# Side-chain swaps in a minibinder against VapC15

The target is VapC15, a ribonuclease from Mycobacterium tuberculosis. The binding site combines a loop with helical surfaces where leucines lie beside charged side chains.

Target sequence: MIVDTSVWIAYLSTSESLASRWLADRIAADSTVIVPEVVMMELLIGKTDEDTAALRRRLLQRFAIEPLAPVRDAEDAAAIHRRCRRGGDTVRSLIDCQVAAMALRIGVAVAHRDRDYEAIRTHCGLRTEPLF

Starting minibinder, 94 residues: SPLKLYNLLKQLAAAIGAENPDEKEVKKLMDETLAAAEALAKELKNSQTEYGKDAYIVGKHVIKLIKKIGKNYHKMSKFVKVRQVNIYVLILSN

The predicted pose of the binder on its target:
């Protein structure tokens, strides 16, 4: 299963939430966690402190890091955005479209706390685990 | 050592996460974990290896975490305390 940036932020925060509990339980159960490289990038951008970035890098490297497939994932992400827009939903994050393209290509669901993924589920058949 | 800190963090997470936490045991493990993190940070402050630099950063941030948990023990939920400790267990598990 791919775990989106929104769930990782909840997990890393000091707050209690469904998303944070869900990911903590999944890690404790040693269940598969896939980290798209673009999700890793977002998590490293979110802190400008070099210490925090180093700690997040080490944490994320404990999991499966998945690169985008050249050309294919970019084309598919663009097609996802167009299809959602034609259906009445403009996806706000182009990174969410890239994550969705990867998920559809490798046949996994996306765990998220971000409305964009539910729009992509509606219009493109993405499998999701919403964790609001 | 990183191994000593790793083992203490695992014990601390288990002690905090117990059904009925023993506050004396939790305090003992927090004190021991803090001492181990301080020793690690002191030992590795000037390390030139990537491993040593990363372990130094871990030591510094475990110190901050233990102090934060100590100050806010009853304000922080058991779940949040255990999760925050387990982040460093994961970072050190290699």
């Amino acid at each position: 299963m791919i775990v989106d940036t929104s769930v990782w932020i909840a997990y890393l925060s000091t707050s209690e939430s469904l998303a944070s509990r869900w990911l903590a339980d999944r890690i404790a159960a040693d269940s598969t966690v896939i980290v798209p490289e673009v999700v890793m990038m977002e998590l490293l951008i979110g802190k400008t402190d070099e210490d925090t970035a180093a700690l997040r890098r080490r944490l994320l490297q404990r999991f499966a890091i998945e690169p985008l497939a050249p050309v294919r994932d970019a084309e598919d992400a663009a097609a996802i955005h167009r299809r959602c827009r034609r259906g009445g939903d403009t996806v706000r994050s182009l990174i969410d479209c890239q994550v969705a393209a990867m998920a559809l290509r490798i046949g996994v669901a996306v765990a998220h706390r971000d409305r964009d993924y539910e729009a992509i589920r509606t219009h493109c058949g993405l499998r999701t685990e919403p964790l609001f | 050592s990183p191994l000593k800190l790793y083992n203490l963090l695992k014990q601390l997470a288990a002690a905090i996460g117990a059904e009925n936490p023993d506050e004396k045991e939790v305090k003992k493990l927090m004190d021991e974990t803090l001492a181990a993190a301080e020793a690690l940070a002191k030992e590795l402050k000037n390390s030139q290896t990537e491993y040593g630099k990363d372990a130094y950063i871990v030591g510094k941030h475990v110190i901050k975490l233990i102090k934060k948990i100590g100050k806010n023990y009853h304000k922080m939920s058991k779940f949040v305390k255990v999760r925050q400790v387990n982040i460093y267990v994961l970072i050190l598990s290699n």

All structures and outcomes here are computed predictions, untested by experiment.

Binder helix 3 starts against target Asp51, Leu55, Arg57 and Arg58. Binder helix 4 runs from the target's Ser13–Glu16 loop past Tyr11 and Leu12 to Ile27 and Leu59, and the binder's tail reaches target Arg62.

## Mutant 1: Tyr56→His, His61→Tyr, Arg83→Asn

Together, these swaps are predicted to improve binding over the start. On helix 4, Arg83 hydrogen-bonds to target Ser20 and the backbone of Tyr11, Ser13 and Ser15, while the shorter Asn keeps only the bond and packing with Tyr11. On helix 3, Tyr61 trades a hydrogen bond to target Asp51 for bonds to Asp49 and Thr52. Position 56 makes no steady contact either way.

The contacts don't reveal which swap helps. All three carry forward into the running best.

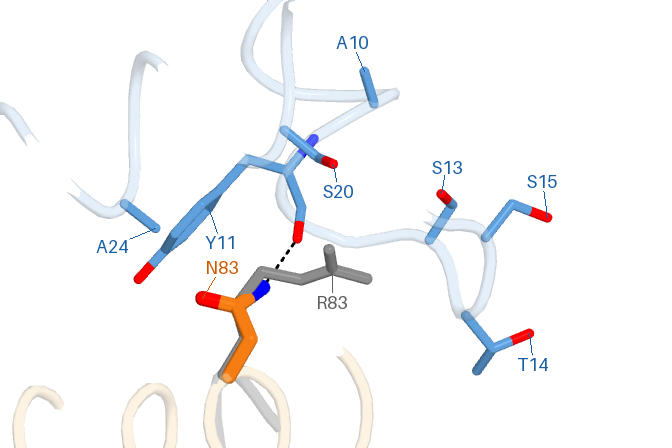
Arg83→Asn, with the old side chain gray, the new one orange, and target residues including Tyr11, Ser13, Ser15 and Ser20 blue. Each close-up shows one of several predicted models, with close polar atoms joined by dashes; the text follows the consensus of the predictions, so the two can differ.

## Mutant 2: Gln84→Thr, Leu90→Trp

This helix 4 pair is expected to hurt. Gln84 hydrogen-bonds to the backbone of target Leu12 and Ser13, whereas Thr, probably too short to do so, only grazes Thr14. Trp90 keeps leucine's packing with target Ile27 but leaves Leu59 for Arg62. Either swap could be responsible.

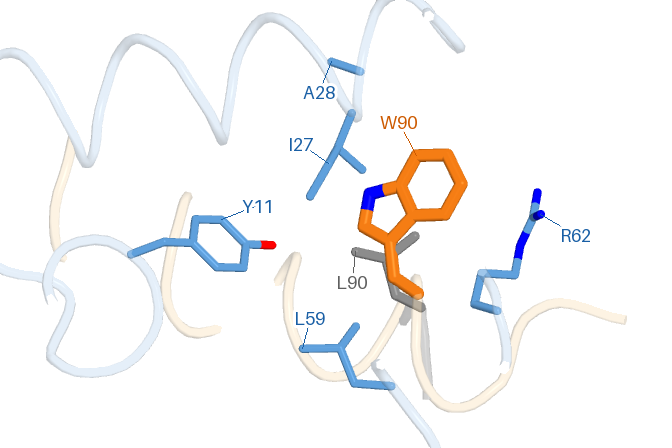
Leu90→Trp beside target Ile27, Leu59 and Arg62.

## Mutant 3: Asn83→Ile, Leu90→Trp, Ser93→Gln

These swaps are predicted to impair binding severely. Ile83 rests against target Tyr11 and Ala24, but its hydrocarbon side chain cannot replace asparagine's hydrogen bond to the Tyr11 backbone. Trp90 retains leucine's contacts and adds target Tyr11, and Gln93 in the tail adds packing with target Arg62. The lost bond is a plausible cause, as is tryptophan's bulk.

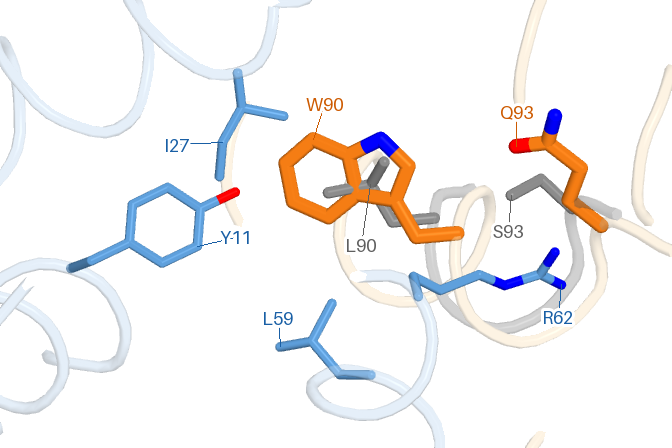
Leu90→Trp and Ser93→Gln with target Tyr11, Ile27, Leu59 and Arg62.

## Mutant 4: His56→Glu, Phe79→Tyr, Tyr88→Phe

The combination is expected to hurt badly. Phe79, early in helix 4, lies against target Glu16, Ser20, Arg21 and Ala24. Tyr adds hydrogen bonds to Ser20 and Arg21 but loses Ala24, so the hydroxyl may displace a well-seated ring. Phe88 packs more fully against target Leu55, and position 56 still has no steady partner. The contacts don't readily explain so large a drop.

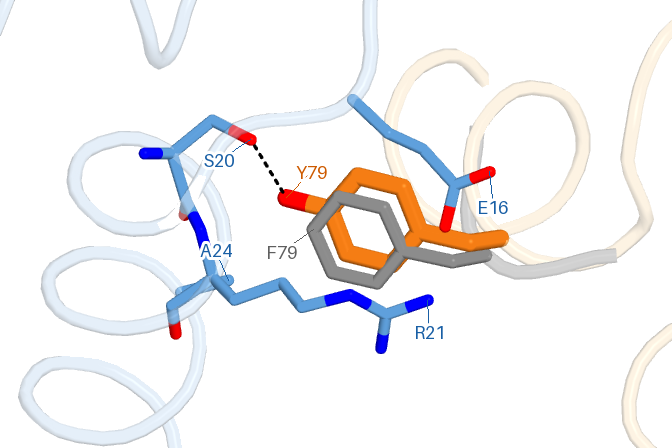
Phe79→Tyr among target Glu16, Ser20, Arg21 and Ala24.

## Mutant 5: Val58→Ile, Leu90→Gln

Predicted binding is essentially unchanged by this pair, so the running best stays. Gln90 preserves leucine's packing with target Ile27 and Leu59 and adds a hydrogen bond to Arg62, suggesting that its methylene groups can stand in for leucine. On helix 3, Ile58 only brushes the target, much as Val does.

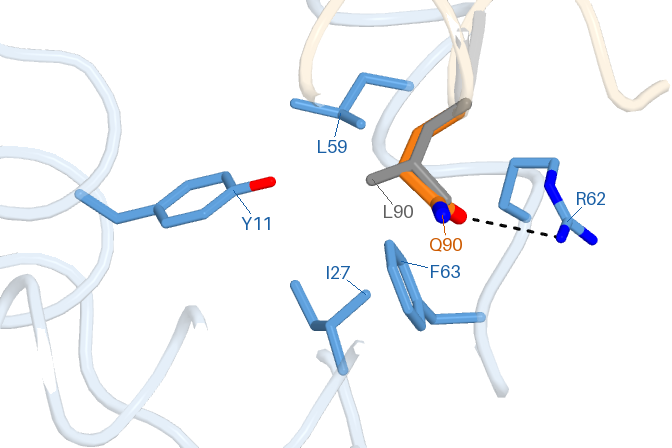
Leu90→Gln near target Ile27, Leu59 and Arg62.

## Mutant 6: Tyr51→Gln, Ser77→His, Asn83→Val

This set is predicted to impair binding greatly. Beforehand, binder Tyr51 grazes target Arg58, loop residue Ser77 hydrogen-bonds to target Glu16, and Asn83 bonds to the target's Tyr11 backbone. The mutant cannot be placed reliably, so its contacts are unknown. Val, like Ile, cannot make asparagine's bond, which may contribute.

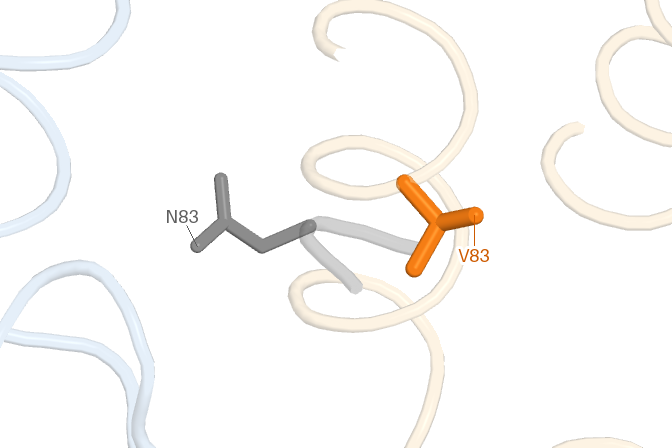
Asn83→Val, with the old binder overlaid on the new pose and no target residue near enough to draw.

## Mutant 7: Asp54→Val, Ile87→Lys, Leu90→Tyr

These three are expected to hurt. On helix 3, Val54 touches target Arg58 but gives up aspartate's salt bridges to Arg57 and Arg58. On helix 4, Lys87 keeps isoleucine's packing with target Tyr11 and Leu12 and bonds to the Leu12 backbone, though it brings charge to a nonpolar patch. Tyr90 still covers target Ile27 and Leu59. The missing salt bridges are a reasonable suspect.

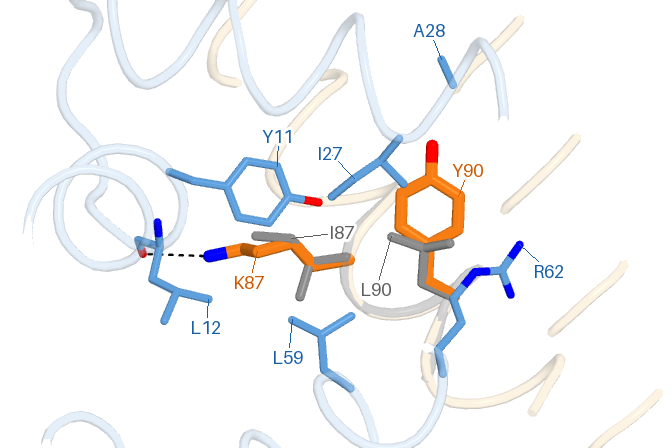
Leu90→Tyr and Ile87→Lys with target Tyr11, Leu12, Ile27 and Leu59.

## Mutant 8: Val58→Tyr, Ser77→Lys, Leu90→Asp

Here the swaps are predicted to impair binding sharply. Tyr58 gains packing with target Leu55, and Lys77 replaces a hydrogen bond to target Glu16 with a salt bridge. Asp90 pairs with target Arg62 but abandons Ile27 and Leu59, while binder Asp54 loses its bridge to target Arg57. New exposed ion pairs probably cannot repay the lost hydrophobic contact.

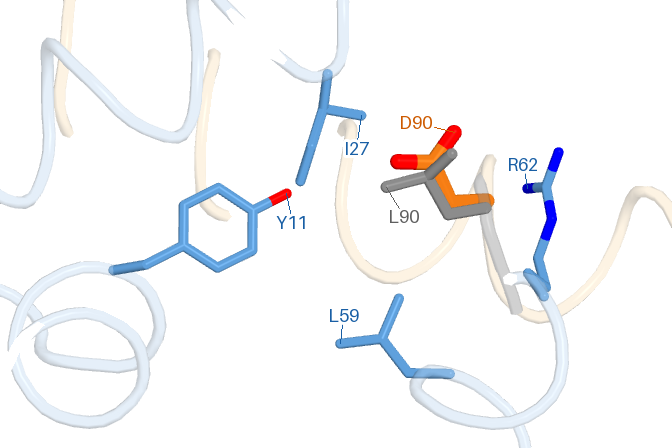
Leu90→Asp beside target Ile27, Leu59 and Arg62.

## Mutant 9: Tyr61→Lys, Leu90→Trp, Ile91→Asp

This trio is expected to hurt a great deal. In the running best, Ile91 on helix 4 nestles among target Leu55, Arg58 and Leu59, with binder Tyr61 and Leu90 each covering one of those leucines. No trustworthy placement emerges for the mutant. Burying aspartate against leucines would be costly, although the other swaps may share the blame.

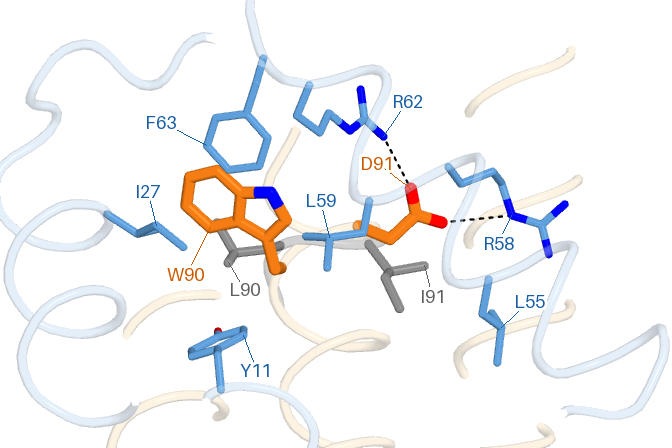
Ile91→Asp and Leu90→Trp with target Ile27, Leu55, Arg58 and Leu59.

## Mutant 10: Ala55→Met, Tyr88→Phe, Leu90→Gln

These swaps are expected to help slightly. Met55 on helix 3 reaches target Arg58, where Ala has no steady contact. Phe88 settles against target Leu55, which Tyr only skims, and Gln90 maintains contact with target Ile27 and Leu59. The added packing may outweigh the hydrogen bonds that binder Tyr61 loses. All three join the running best.

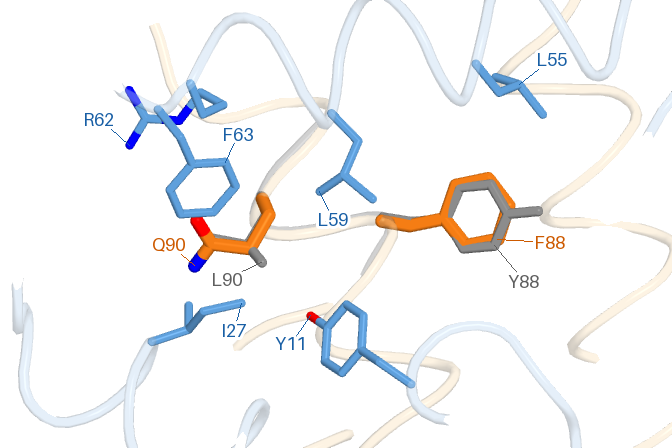
Leu90→Gln and Tyr88→Phe near target Ile27, Leu55 and Leu59.

## Mutant 11: Asp54→Gln, Phe79→Asp, Ser93→Asp

The set is predicted to impair binding heavily. Asp79 forfeits all of the phenyl ring's packing and puts a negative charge near target Glu16. Gln54 reduces the salt bridges with target Arg57 and Arg58 to a hydrogen bond with Arg58. Asp93 gains a salt bridge to target Arg62, apparently too little to compensate.

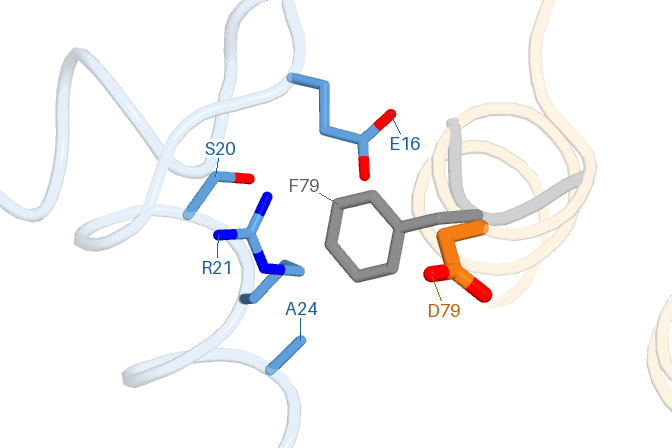
Phe79→Asp among target Glu16, Ser20, Arg21 and Ala24.

## Mutant 12: Met55→Ser, Val80→Phe

This pair is expected to hurt severely. Ser55 exchanges packing against target Arg58 for a hydrogen bond. On helix 4, Val80 touches target Thr14 and Glu16, but Phe keeps only Thr14. Nearby, binder Ser77 and Gln84 lose their bonds to target Glu16 and Leu12, respectively, so the larger ring may disturb the fit along the loop.

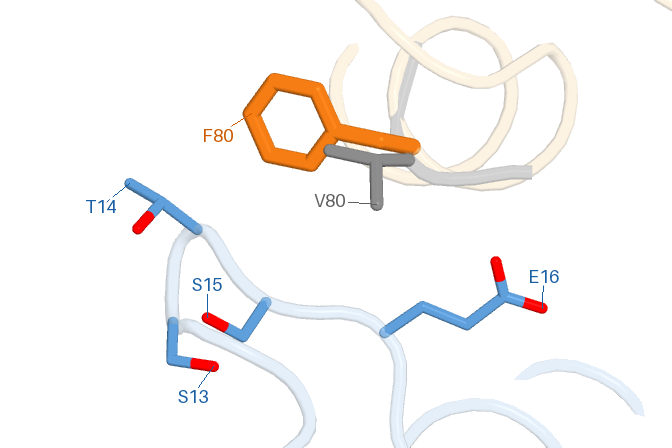
Val80→Phe beside target Ser13, Thr14, Ser15 and Glu16.

## Mutant 13: Tyr61→His, Asn94→Pro

Together these are predicted to improve binding slightly. His61, the starting residue, restores a hydrogen bond to target Asp51 while keeping the packing with Asp51 and Leu55. Terminal Pro94 only grazes target Arg62, where Asn has no steady contact. The hydrogen bond seems the likelier contributor, but neither swap is tested alone. Both carry forward.

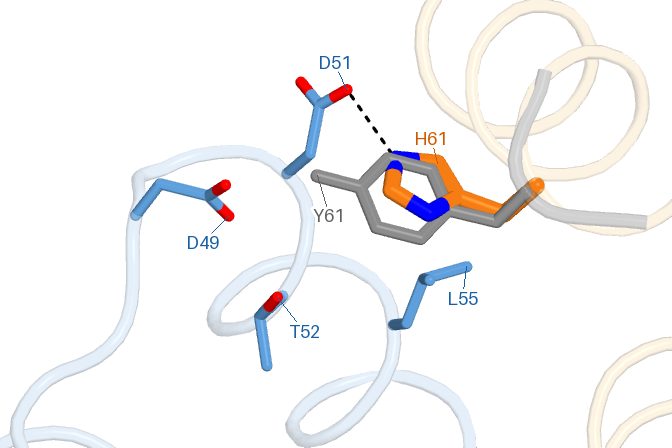
Tyr61→His with target Asp49, Asp51, Thr52 and Leu55.

## Mutant 14: Asp54→Glu, Ile57→Asp

These helix 3 swaps are expected to hurt. Glu54 preserves the salt bridges to target Arg57 and Arg58. Asp57 loses isoleucine's contact with target Leu55 and sets a like charge beside target Asp51, which binder His61 no longer contacts. Repulsion and lost packing are the likely explanation.

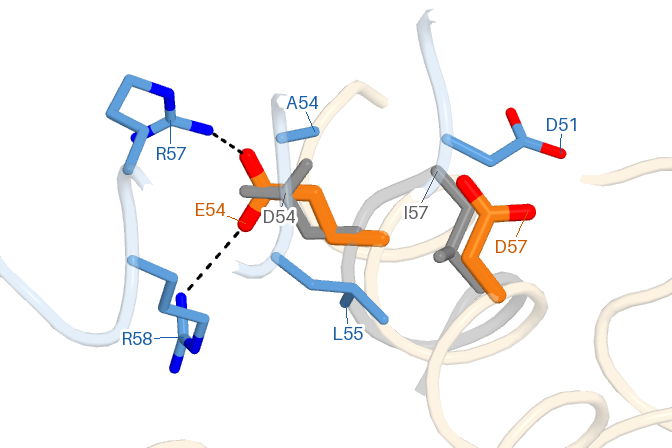
Asp54→Glu and Ile57→Asp near target Asp51, Leu55, Arg57 and Arg58.

## What VapC15 wants from a binder

Mutant 13 is the overall best and is predicted to bind far better than the start. It carries Ala55→Met, Tyr56→His, Arg83→Asn, Tyr88→Phe, Leu90→Gln and Asn94→Pro.

Final sequence: SPLKLYNLLKQLAAAIGAENPDEKEVKKLMDETLAAAEALAKELKNSQTEYGKDMHIVGKHVIKLIKKIGKNYHKMSKFVKVNQVNIFVQILSP

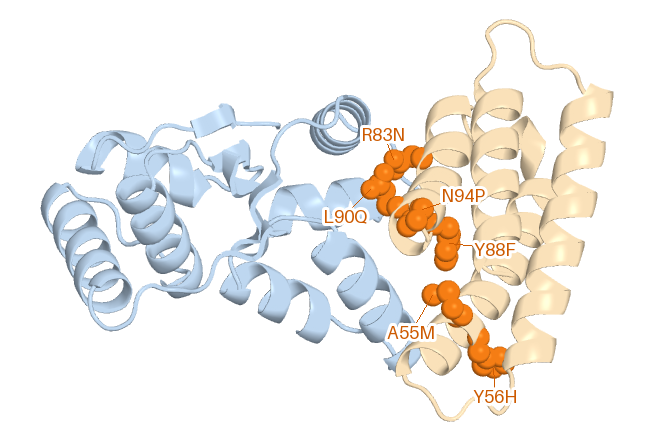
The final complex, with the target pale blue, the binder pale orange, and side chains that differ from the start as orange spheres.

Because the swaps come in groups, preferences at single positions are inferences. The predictions favor nonpolar binder residues at the center: Ile57, Phe88 and Ile91 around target Leu55, and Ile87 against target Tyr11 and Leu12. Near the target loop, they favor a plain aromatic ring at binder position 79, a small side chain at 80, and amides at 83 and 84 that bond to the target backbone.

Around that center, the favored design matches the target's charges. Binder Asp54 pairs with target Arg57 and Arg58, binder Lys60 and His61 meet target Asp51, and binder Ser77 bonds to target Glu16. Binder Met55 adds packing along target Arg58, and either Leu or Gln at binder position 90 can cover target Ile27 and Leu59.

The predictions disfavor mutants with aspartate at the binder's packing positions 57, 79, 90 or 91, bulky rings at 80 or 90, or a nonpolar side chain at 83. In these models, an extra salt bridge is no dependable substitute for well-fitted packing.